Substitutions in an antibody Fv designed against NEDD8

The target was the ubiquitin-like protein NEDD8: MLIKVKTLTGKEVELDIEASDKVERIKEKVEAKEGIPPPQQRLIYAGKQMSDEKTAADYKITGGAVLHLVLALRGGLIA

The starting heavy and light chains, each numbered sequentially, were: VH: EVQLVESGGGLVKPGGSLKLSCAASGFTFSKHYMSWVRQTPEKRLEWVAMISGNGGSTYYPDSVKGRFTISRDNAKNTLYLQMSSLRSEDTAMYYCARNHEKLIFDYWGQGTLVTVSA VL: DIQMTQSPASQSASLGESVTITCLASQTIELNLAWYQQKPGKSPQLLIYAALLPADGVPSRFSGSGSGTKFSFKISSLQAEDFVSYYCQQSYSDSFTFGGGTKLEIK

Here is the predicted structure of the unmutated complex.
């Protein structure tokens, strides 16, 4: 299914993903197109930060979905 | 540790000029957009200038455009704000701030006070 | 310019309570919103970026939500050090603007 990944600066990237794809795999597809390493990526969908071990299906992503890509602030996550 | 230390603030009359400096350390200065953000006596925060890492792009709100010039010296890890044609409404604490991705201010200095009065 | 309307301007609360602060944007800013904390006599510090992502070192009691034009910032289980000022800021346009601030006071 085709989805869009949009940065906060407005740049859009189209990805072809499977419902079974883990978020970490989606980040690898972003890296292939944009050169951004997955550890620096934060993906947001439906008001939530997406977890690497979950799948597109877990987030109920369907064709035409827009994910937001944000670069990690200093590479850290806060528990 | 990221550190930003502003200097050059003071008392100046309307129409006067002043140049602020910000010494940066603890990060690769040339890789970051940098900004000046001011806080008025009423505690309002106002962004006043931003510059790209290599200095090639500069940005200003209309309120200061043509009067303020942001610049940087990457060899000295120093950010500057040249202010001219100063007005009383320019009275504020001026903060040096580091941008994250051109967007937000992830580190701030302690500020330098600029007072514009007759 | 995009105007940010922050409310309330001041809020009283007790230790252990929760508070919510709101920012309204004059046009859509998508997720381009940050929240800052400012202690008296100190510079602002980033707490939340991209409307909902905590900055490094920020305690989990601080959270953000919203998109488009309406945004909320919540502090759960208020601690003594939380009774300071908070500001939102949009970065959707190249002319960044801040909300007017909220001063949080202990009841």
């Amino acid at each position: 299914m085709l989805i869009k990944v949009k940065t906060l600066t407005g740049k859009e990237v189209e990805l072809d993903i499977e419902a079974s794809d883990k978020v970490e795999r989606i980040k690898e597809k972003v890296e292939a197109k944009e050169g951004i390493p997955p550890p620096q990526q934060r993906l947001i969908y439906a008001g939530k930060q997406m977890s690497d071990e979950k799948t597109a299906a877990d987030y109920k992503i369907t064709g035409g979905a827009v994910l937001h890509l944000v670069l990690a602030l200093r590479g850290g996550l806060i528990a | 540790e990221v550190q930003l230390v502003e200097s050059g603030g003071g008392l100046v009359k309307p129409g006067g000029s002043l140049k602020l400096s910000c010494a940066a350390s603890g990060f690769t200065f040339s890789k970051h957009y940098m900004s000046w953000v001011r806080q008025t006596p009423e505690k309002r925060l106002e962004w006043v200038a931003m510059i790209s890492g290599n200095g090639g792009s500069t940005y200003y709100p209309d309120s200061v455009k043509g009067r303020f010039t942001i610049s940087r010296d990457n060899a000295k890890n120093t950010l500057y704000l040249q202010m001219s044609s100063l007005r009383s409404e320019d009275t504020a604490m001026y903060y040096c701030a580091r941008n994250h991705e051109k967007l937000i201010f992830d580190y701030w200095g302690q500020g330098t006070l600029v007072t514009v009065s007759a | 310019d995009i105007q940010m309307t922050q409310s309330p301007a001041s809020q009283s609360a007790s230790l252990g309570e929760s508070v919510t602060i709101t920012c309204l944007a004059s046009q859509t800013i998508e997720l381009n919103l940050a929240w800052y904390q400012q202690k008296p006599g100190k510079s602002p510090q980033l707490l939340i970026y991209a409307a909902l992502l905590p900055a490094d070192g920020v305690p989990s009691r601080f959270s953000g939500s919203g998109s488009g034009t309406k945004f909320s910032f919540k502090i759960s289980s208020l601690q003594a050090e939380d009774f300071v000022s908070y500001y939102c800021q949009q970065s959707y346009s190249d002319s960044f603007t801040f909300g007017g601030g909220t001063k949080l006071e202990i009841k």

All structures and binding outcomes here were predicted by computer, and none was measured.

The first design put glycine in place of light Tyr49 and tyrosine in place of light Leu53, which was expected to hurt binding badly. In the starting design, Tyr49 lay against target Val70 and Leu73 and hydrogen-bonded to the latter's backbone, while Leu53 nestled among target Arg42, Ile44, Gln49 and Val70. The variant could not be placed reliably on NEDD8. Removing one ring and crowding in another could each have contributed.

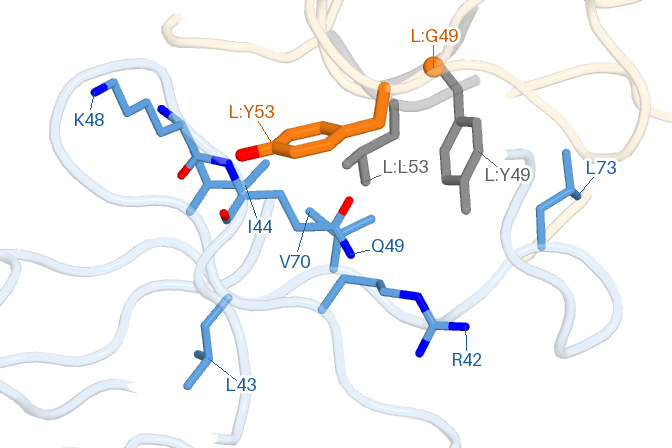
Light Tyr53 and Gly49, laid onto the earlier pose near target Arg42, Ile44, Val70 and Leu73, with old side chains gray, new ones orange and target residues blue. The close-ups each come from a single predicted structure, whose polar contacts are dashed; the text counts only contacts that most of the models share.

Arginine in place of heavy Glu101, with alanine in place of light Leu53, was also expected to hurt severely. Glu101 had touched target Leu71 and hydrogen-bonded to its backbone. Again no trustworthy binding pose emerged, so the effects of reversing a charge and shortening a nonpolar side chain could not be separated.

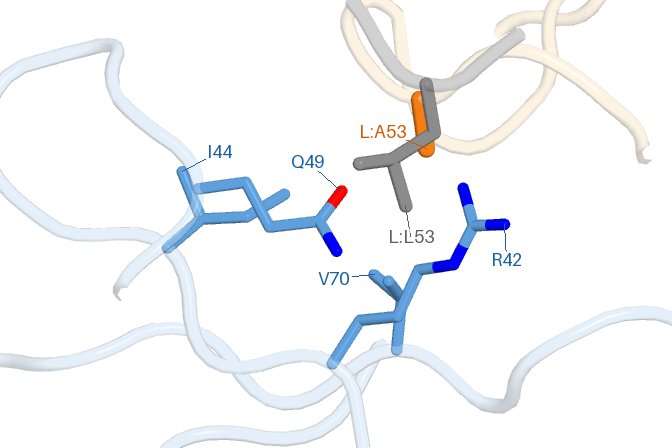
Alanine in place of light Leu53, with target Arg42, Ile44, Gln49 and Val70.

The next design paired arginine in place of heavy Glu101 with asparagine in place of light Tyr49. The expected effect was to hurt binding. Arg101 still touched target Leu71 and Asn49 still touched target Leu73, but both backbone hydrogen bonds disappeared, as did position 49's contact with target Val70. Heavy Asp106 also lost touch with target Leu73. Backbone bonds need precise geometry, which these replacements apparently did not supply.

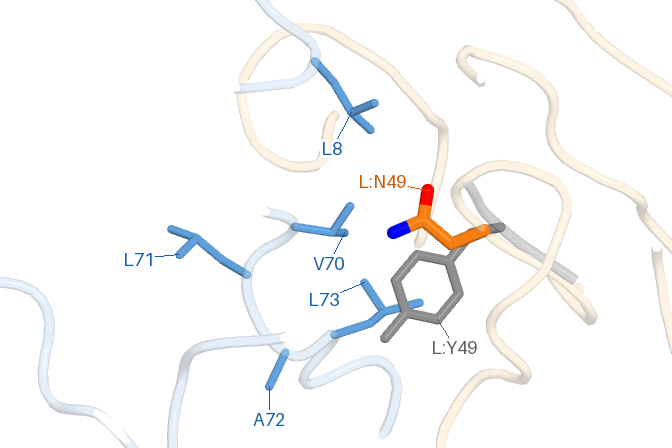
Asparagine in place of light Tyr49, near target Val70, Leu71 and Leu73.

With phenylalanine in place of light Leu31 and isoleucine in place of light Leu53, the change was expected to hurt. Phe31 met target Ile44 and His68, just as leucine had, and Ile53 kept all of its predecessor's partners. The contacts therefore did not explain the loss, and the starting design remained the running best.

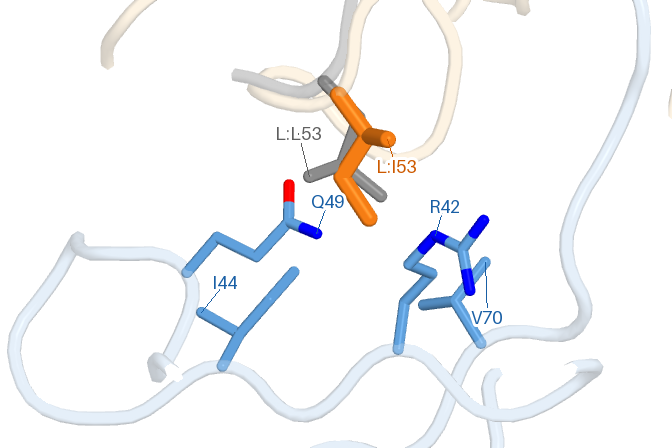
Isoleucine in place of light Leu53, among target Arg42, Ile44, Gln49 and Val70.

Valine in place of light Asn32 and glutamate in place of light Asp56 were together expected to help, and both entered the running best. Val32 only grazed target Leu8, which asparagine had pressed against. Asp56 had made no lasting contact, whereas the longer glutamate brushed NEDD8's tail from Leu73 to Gly76. Heavy Glu101 gained contact with target Val70, and light Ala50 with target Leu8. The benefit may have come from a better seating of the whole Fv.

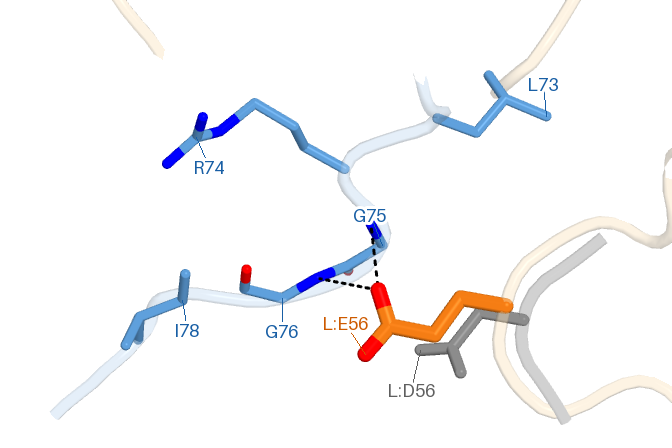
Glutamate in place of light Asp56, beside target Leu73, Arg74, Gly75 and Gly76.

Threonine in place of light Val32 came with methionine in place of light Leu52, a combination expected to hurt. Thr32 sat closer against target Leu8, but Met52 kept only target Ile44, losing leucine's contact with target Gly47. The newly gained contacts of heavy Glu101 and light Ala50 vanished too, suggesting that the improved seating had been undone.

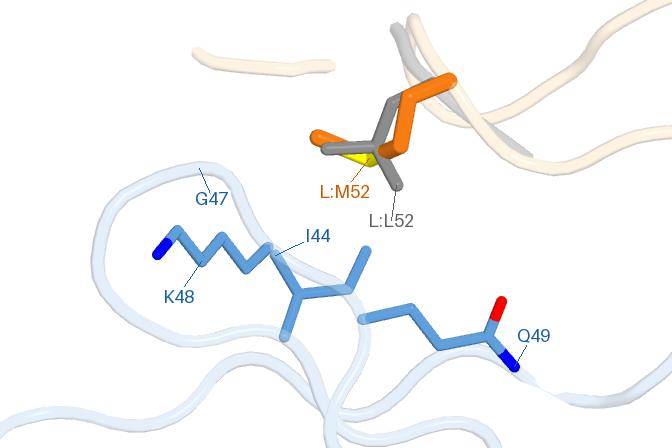
Methionine in place of light Leu52, near target Ile44 and Gly47.

Another design placed phenylalanine at both heavy Tyr107 and light Tyr49. Removing these hydroxyls was expected to hurt. Phe49 still covered target Val70 and Leu73 but could not hydrogen-bond to the Leu73 backbone. Position 107 went from skimming target Arg74 and Gly75 to resting on Gly76. Nearby, heavy His100 lost its packing against target Leu71, and heavy Glu101 against target Val70.

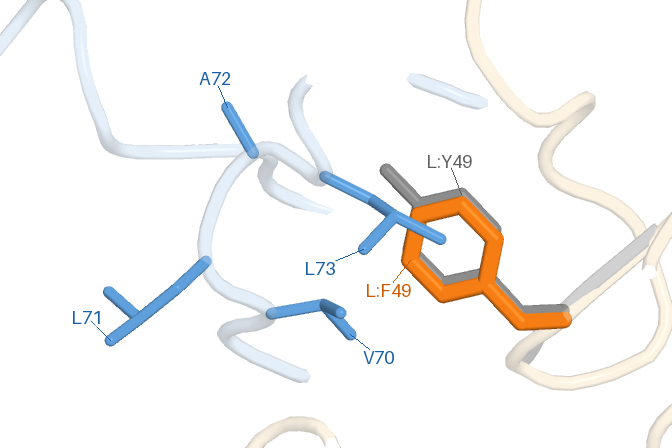
Phenylalanine in place of light Tyr49, with target Val70, Leu71 and Leu73.

On its own, alanine in place of heavy Asp106 was expected to help, and it joined the running best. Both residues touched target Leu73, and no contact was gained; light Ala50 even lost target Leu8. Burying a carboxylate against leucine costs it favorable interactions with water, so a small nonpolar side chain probably suited this spot better.

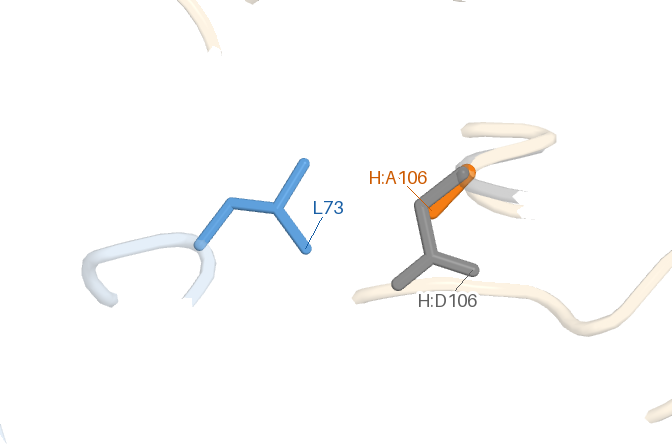
Alanine in place of heavy Asp106, beside target Leu73.

Phenylalanine in place of heavy Tyr107, this time alone, was expected to make little difference and was not kept. Tyrosine had only skimmed target Leu73 and Arg74, and phenylalanine skimmed Leu73. This suggested that the earlier double phenylalanine design had suffered mainly at light position 49, although the background had since changed.

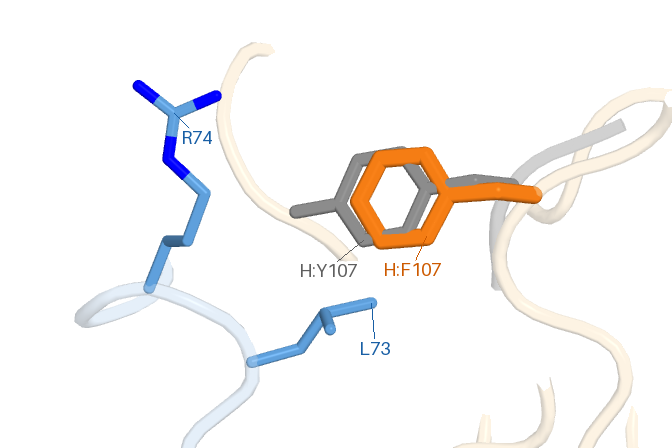
Phenylalanine in place of heavy Tyr107, near target Leu73 and Arg74.

Aspartate in place of light Glu30, with lysine in place of light Glu56, was expected neither to help nor to hurt appreciably. Asp30 preserved the salt bridge to target Lys6 and added a hydrogen bond to target His68. In the running best, Glu56 had by then formed a salt bridge with target Arg74, which Lys56 gave up for glancing contacts with Leu73 and Gly75. Light Ala50 regained target Leu8. Gains and losses may have cancelled, and neither substitution was carried forward.

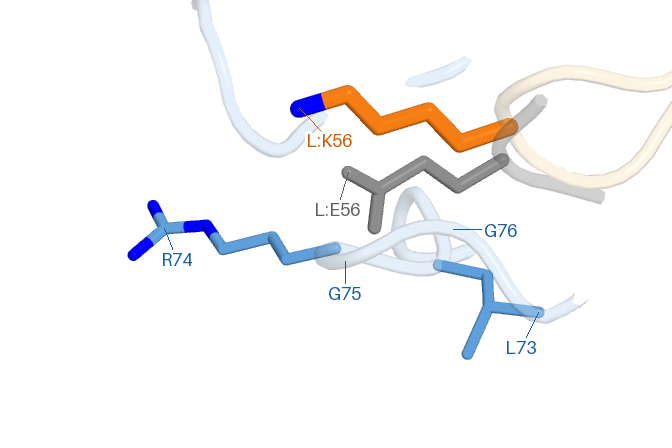
Lysine in place of light Glu56, beside target Leu73, Arg74, Gly75 and Gly76.

In the heavy chain, phenylalanine in place of His100 and histidine in place of Glu101 were expected to hurt. Phe100 still lay against target Leu71 and Leu73, and His101 against Leu71, though no longer Val70. Both positions lost their hydrogen bonds to the Leu71 backbone. Light Tyr49 picked up a bond to that backbone and light Ala50 reached target Leu8, but these seemingly did not compensate.

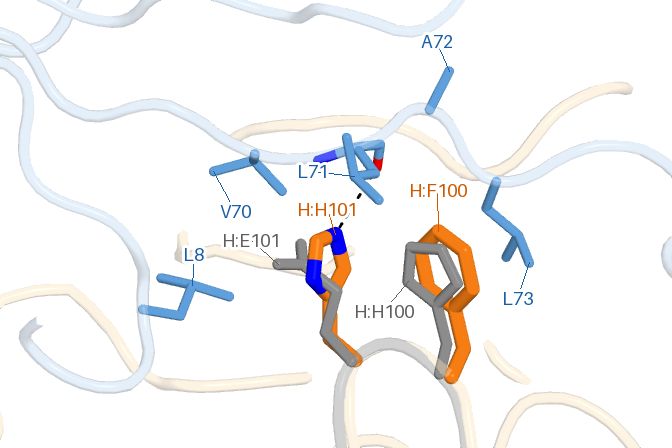
Phenylalanine and histidine in place of heavy His100 and Glu101, near target Val70, Leu71 and Leu73.

The single substitution of tyrosine in place of light Leu31 was expected to hurt. Yet Tyr31 kept target Ile44 and His68, added target Leu8 and hydrogen-bonded to His68, while light Val32 also settled against Leu8. The added contacts did not account for the result. An aromatic ring may be awkwardly large here, which would also fit the earlier design containing Phe31.

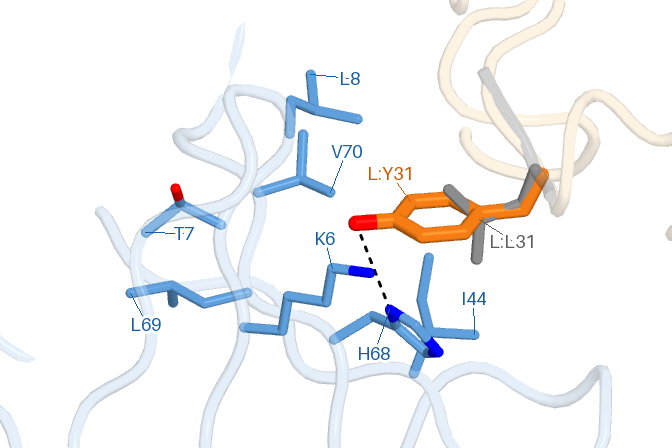
Tyrosine in place of light Leu31, with target Leu8, Ile44 and His68.

Isoleucine in place of light Leu53 then appeared without a second substitution, and was expected to hurt. It retained target Arg42, Ile44 and Val70 but lost Gln49. The two side chains are isomers, with isoleucine branching nearer the backbone, so this site seemed to demand a particular shape as well as nonpolar character.

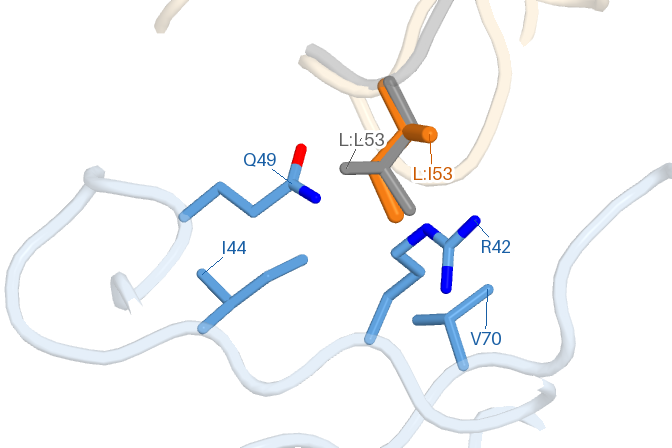
Isoleucine in place of light Leu53, near target Arg42, Ile44, Gln49 and Val70.

A design with isoleucine in place of light Leu31 and arginine in place of light Ala55 followed. These were expected to help, and both became part of the running best. Ile31 held target Ile44 and His68 and added Leu8 without the bulk of a ring. Ala55 had scarcely reached target Leu73, whereas Arg55 lay along Leu73 and Gly76 and hydrogen-bonded to the Gly75 backbone. Arginine's long stem and polar tip plausibly suited the exposed tail, but neither substitution was tested alone.

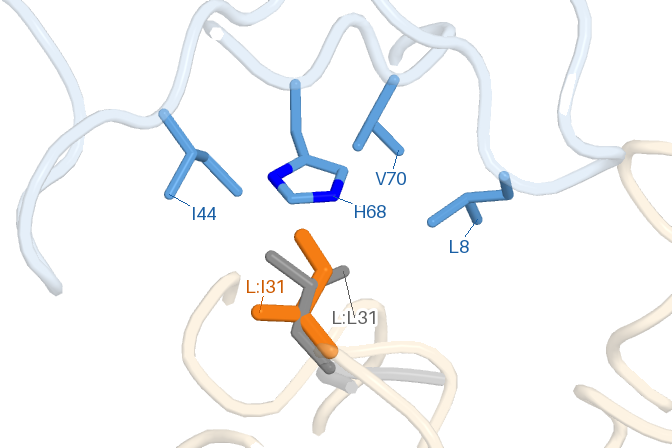
Isoleucine in place of light Leu31, among target Leu8, Ile44, His68 and Val70.

Arginine in place of light Leu53 was expected to hurt greatly. It hydrogen-bonded to target Gln49 but abandoned target Ile44 and Val70, and brought its positive charge close to target Arg42. Lost hydrophobic packing and charge repulsion probably compounded each other.

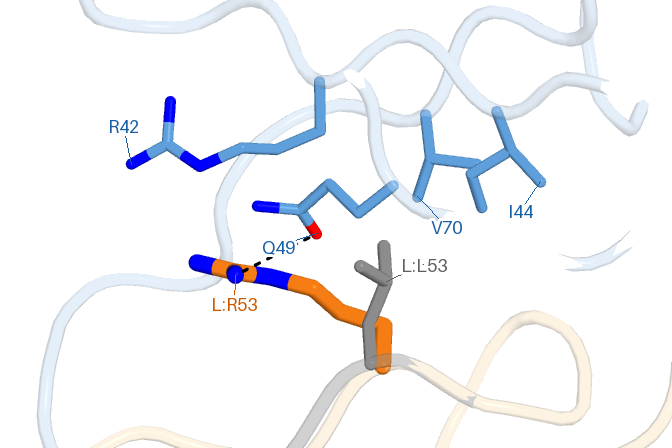
Arginine in place of light Leu53, with target Arg42, Ile44, Gln49 and Val70.

At the neighboring position, serine in place of light Leu52 was expected to hurt. Leucine had rested on target Ile44 and Gly47, while the short, polar serine hardly reached either. Together with the earlier Met52 design, this suggested that the position needed to cover both residues.

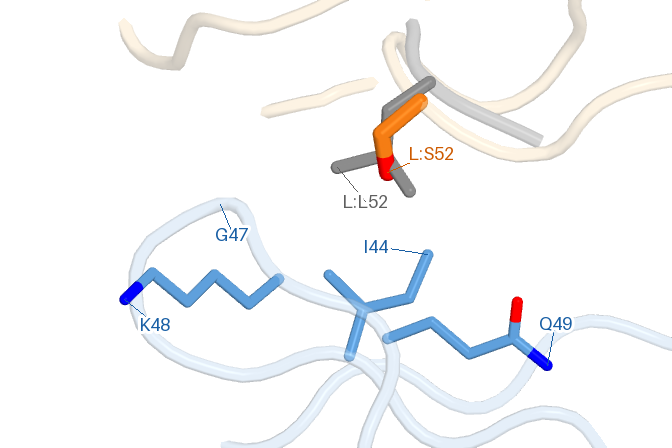
Serine in place of light Leu52, beside target Ile44 and Gly47.

For leucine in place of heavy Glu101 with lysine in place of light Tyr49, the expectation was that binding would be badly hurt. Leu101 touched target Leu71 but lost the backbone bond and target Val70. Lys49 kept Val70 and bonded to the Leu71 backbone, but let go of target Leu73 entirely. Heavy His100 lost its packing on Leu71, and heavy Tyr107 and light Arg55 lost their bonds to the backbones of target Arg74 and Gly75. The hold on the whole tail appeared to loosen.

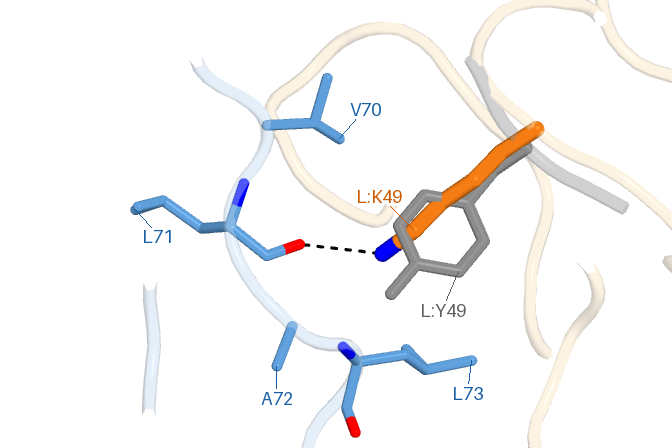
Lysine in place of light Tyr49, near target Val70, Leu71 and Leu73.

The best design overall carried heavy Ala106 and light Ile31, Val32, Arg55 and Glu56. It was predicted to bind far better than the start, with a confidently modelled interface. Its sequences were: VH: EVQLVESGGGLVKPGGSLKLSCAASGFTFSKHYMSWVRQTPEKRLEWVAMISGNGGSTYYPDSVKGRFTISRDNAKNTLYLQMSSLRSEDTAMYYCARNHEKLIFAYWGQGTLVTVSA VL: DIQMTQSPASQSASLGESVTITCLASQTIEIVLAWYQQKPGKSPQLLIYAALLPREGVPSRFSGSGSGTKFSFKISSLQAEDFVSYYCQQSYSDSFTFGGGTKLEIK

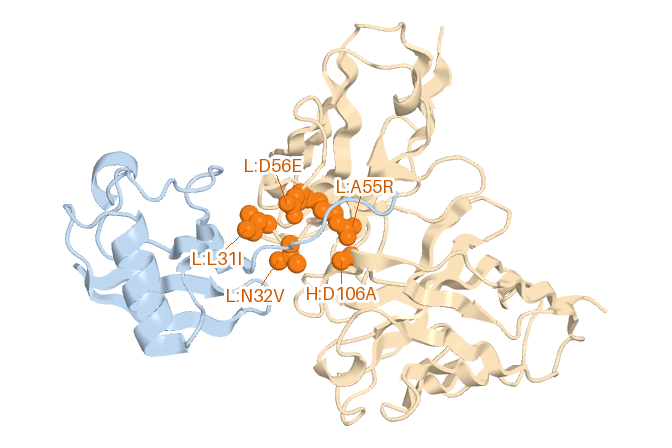
The whole final complex, with NEDD8 pale blue, the Fv pale orange and side chains that differ from the start as orange spheres.

The predictions favored covering NEDD8's hydrophobic patch of Leu8, Ile44 and Val70 with aliphatic side chains of the right shape. That meant leucine at light 52 and 53 and isoleucine or leucine at light 31, supported by light Ala50 and heavy Leu103. At the patch's edge, either acidic residue at light 30 paired with target Lys6.

Along the target's last strand and tail, they favored packing combined with backbone hydrogen bonds: heavy His100 and Glu101 to Leu71, light Tyr49 to Leu73, and light Arg55 and Glu56 to Gly75, although these positions were only changed in combinations. Heavy 106 did better with alanine than aspartate beside target Leu73, and heavy 107 tolerated either tyrosine or phenylalanine. The predictions argued against a positive charge facing target Arg42, rings at light 31, replacing either leucine at light 52 and 53, and giving up the backbone bonds at heavy 100, heavy 101 and light 49.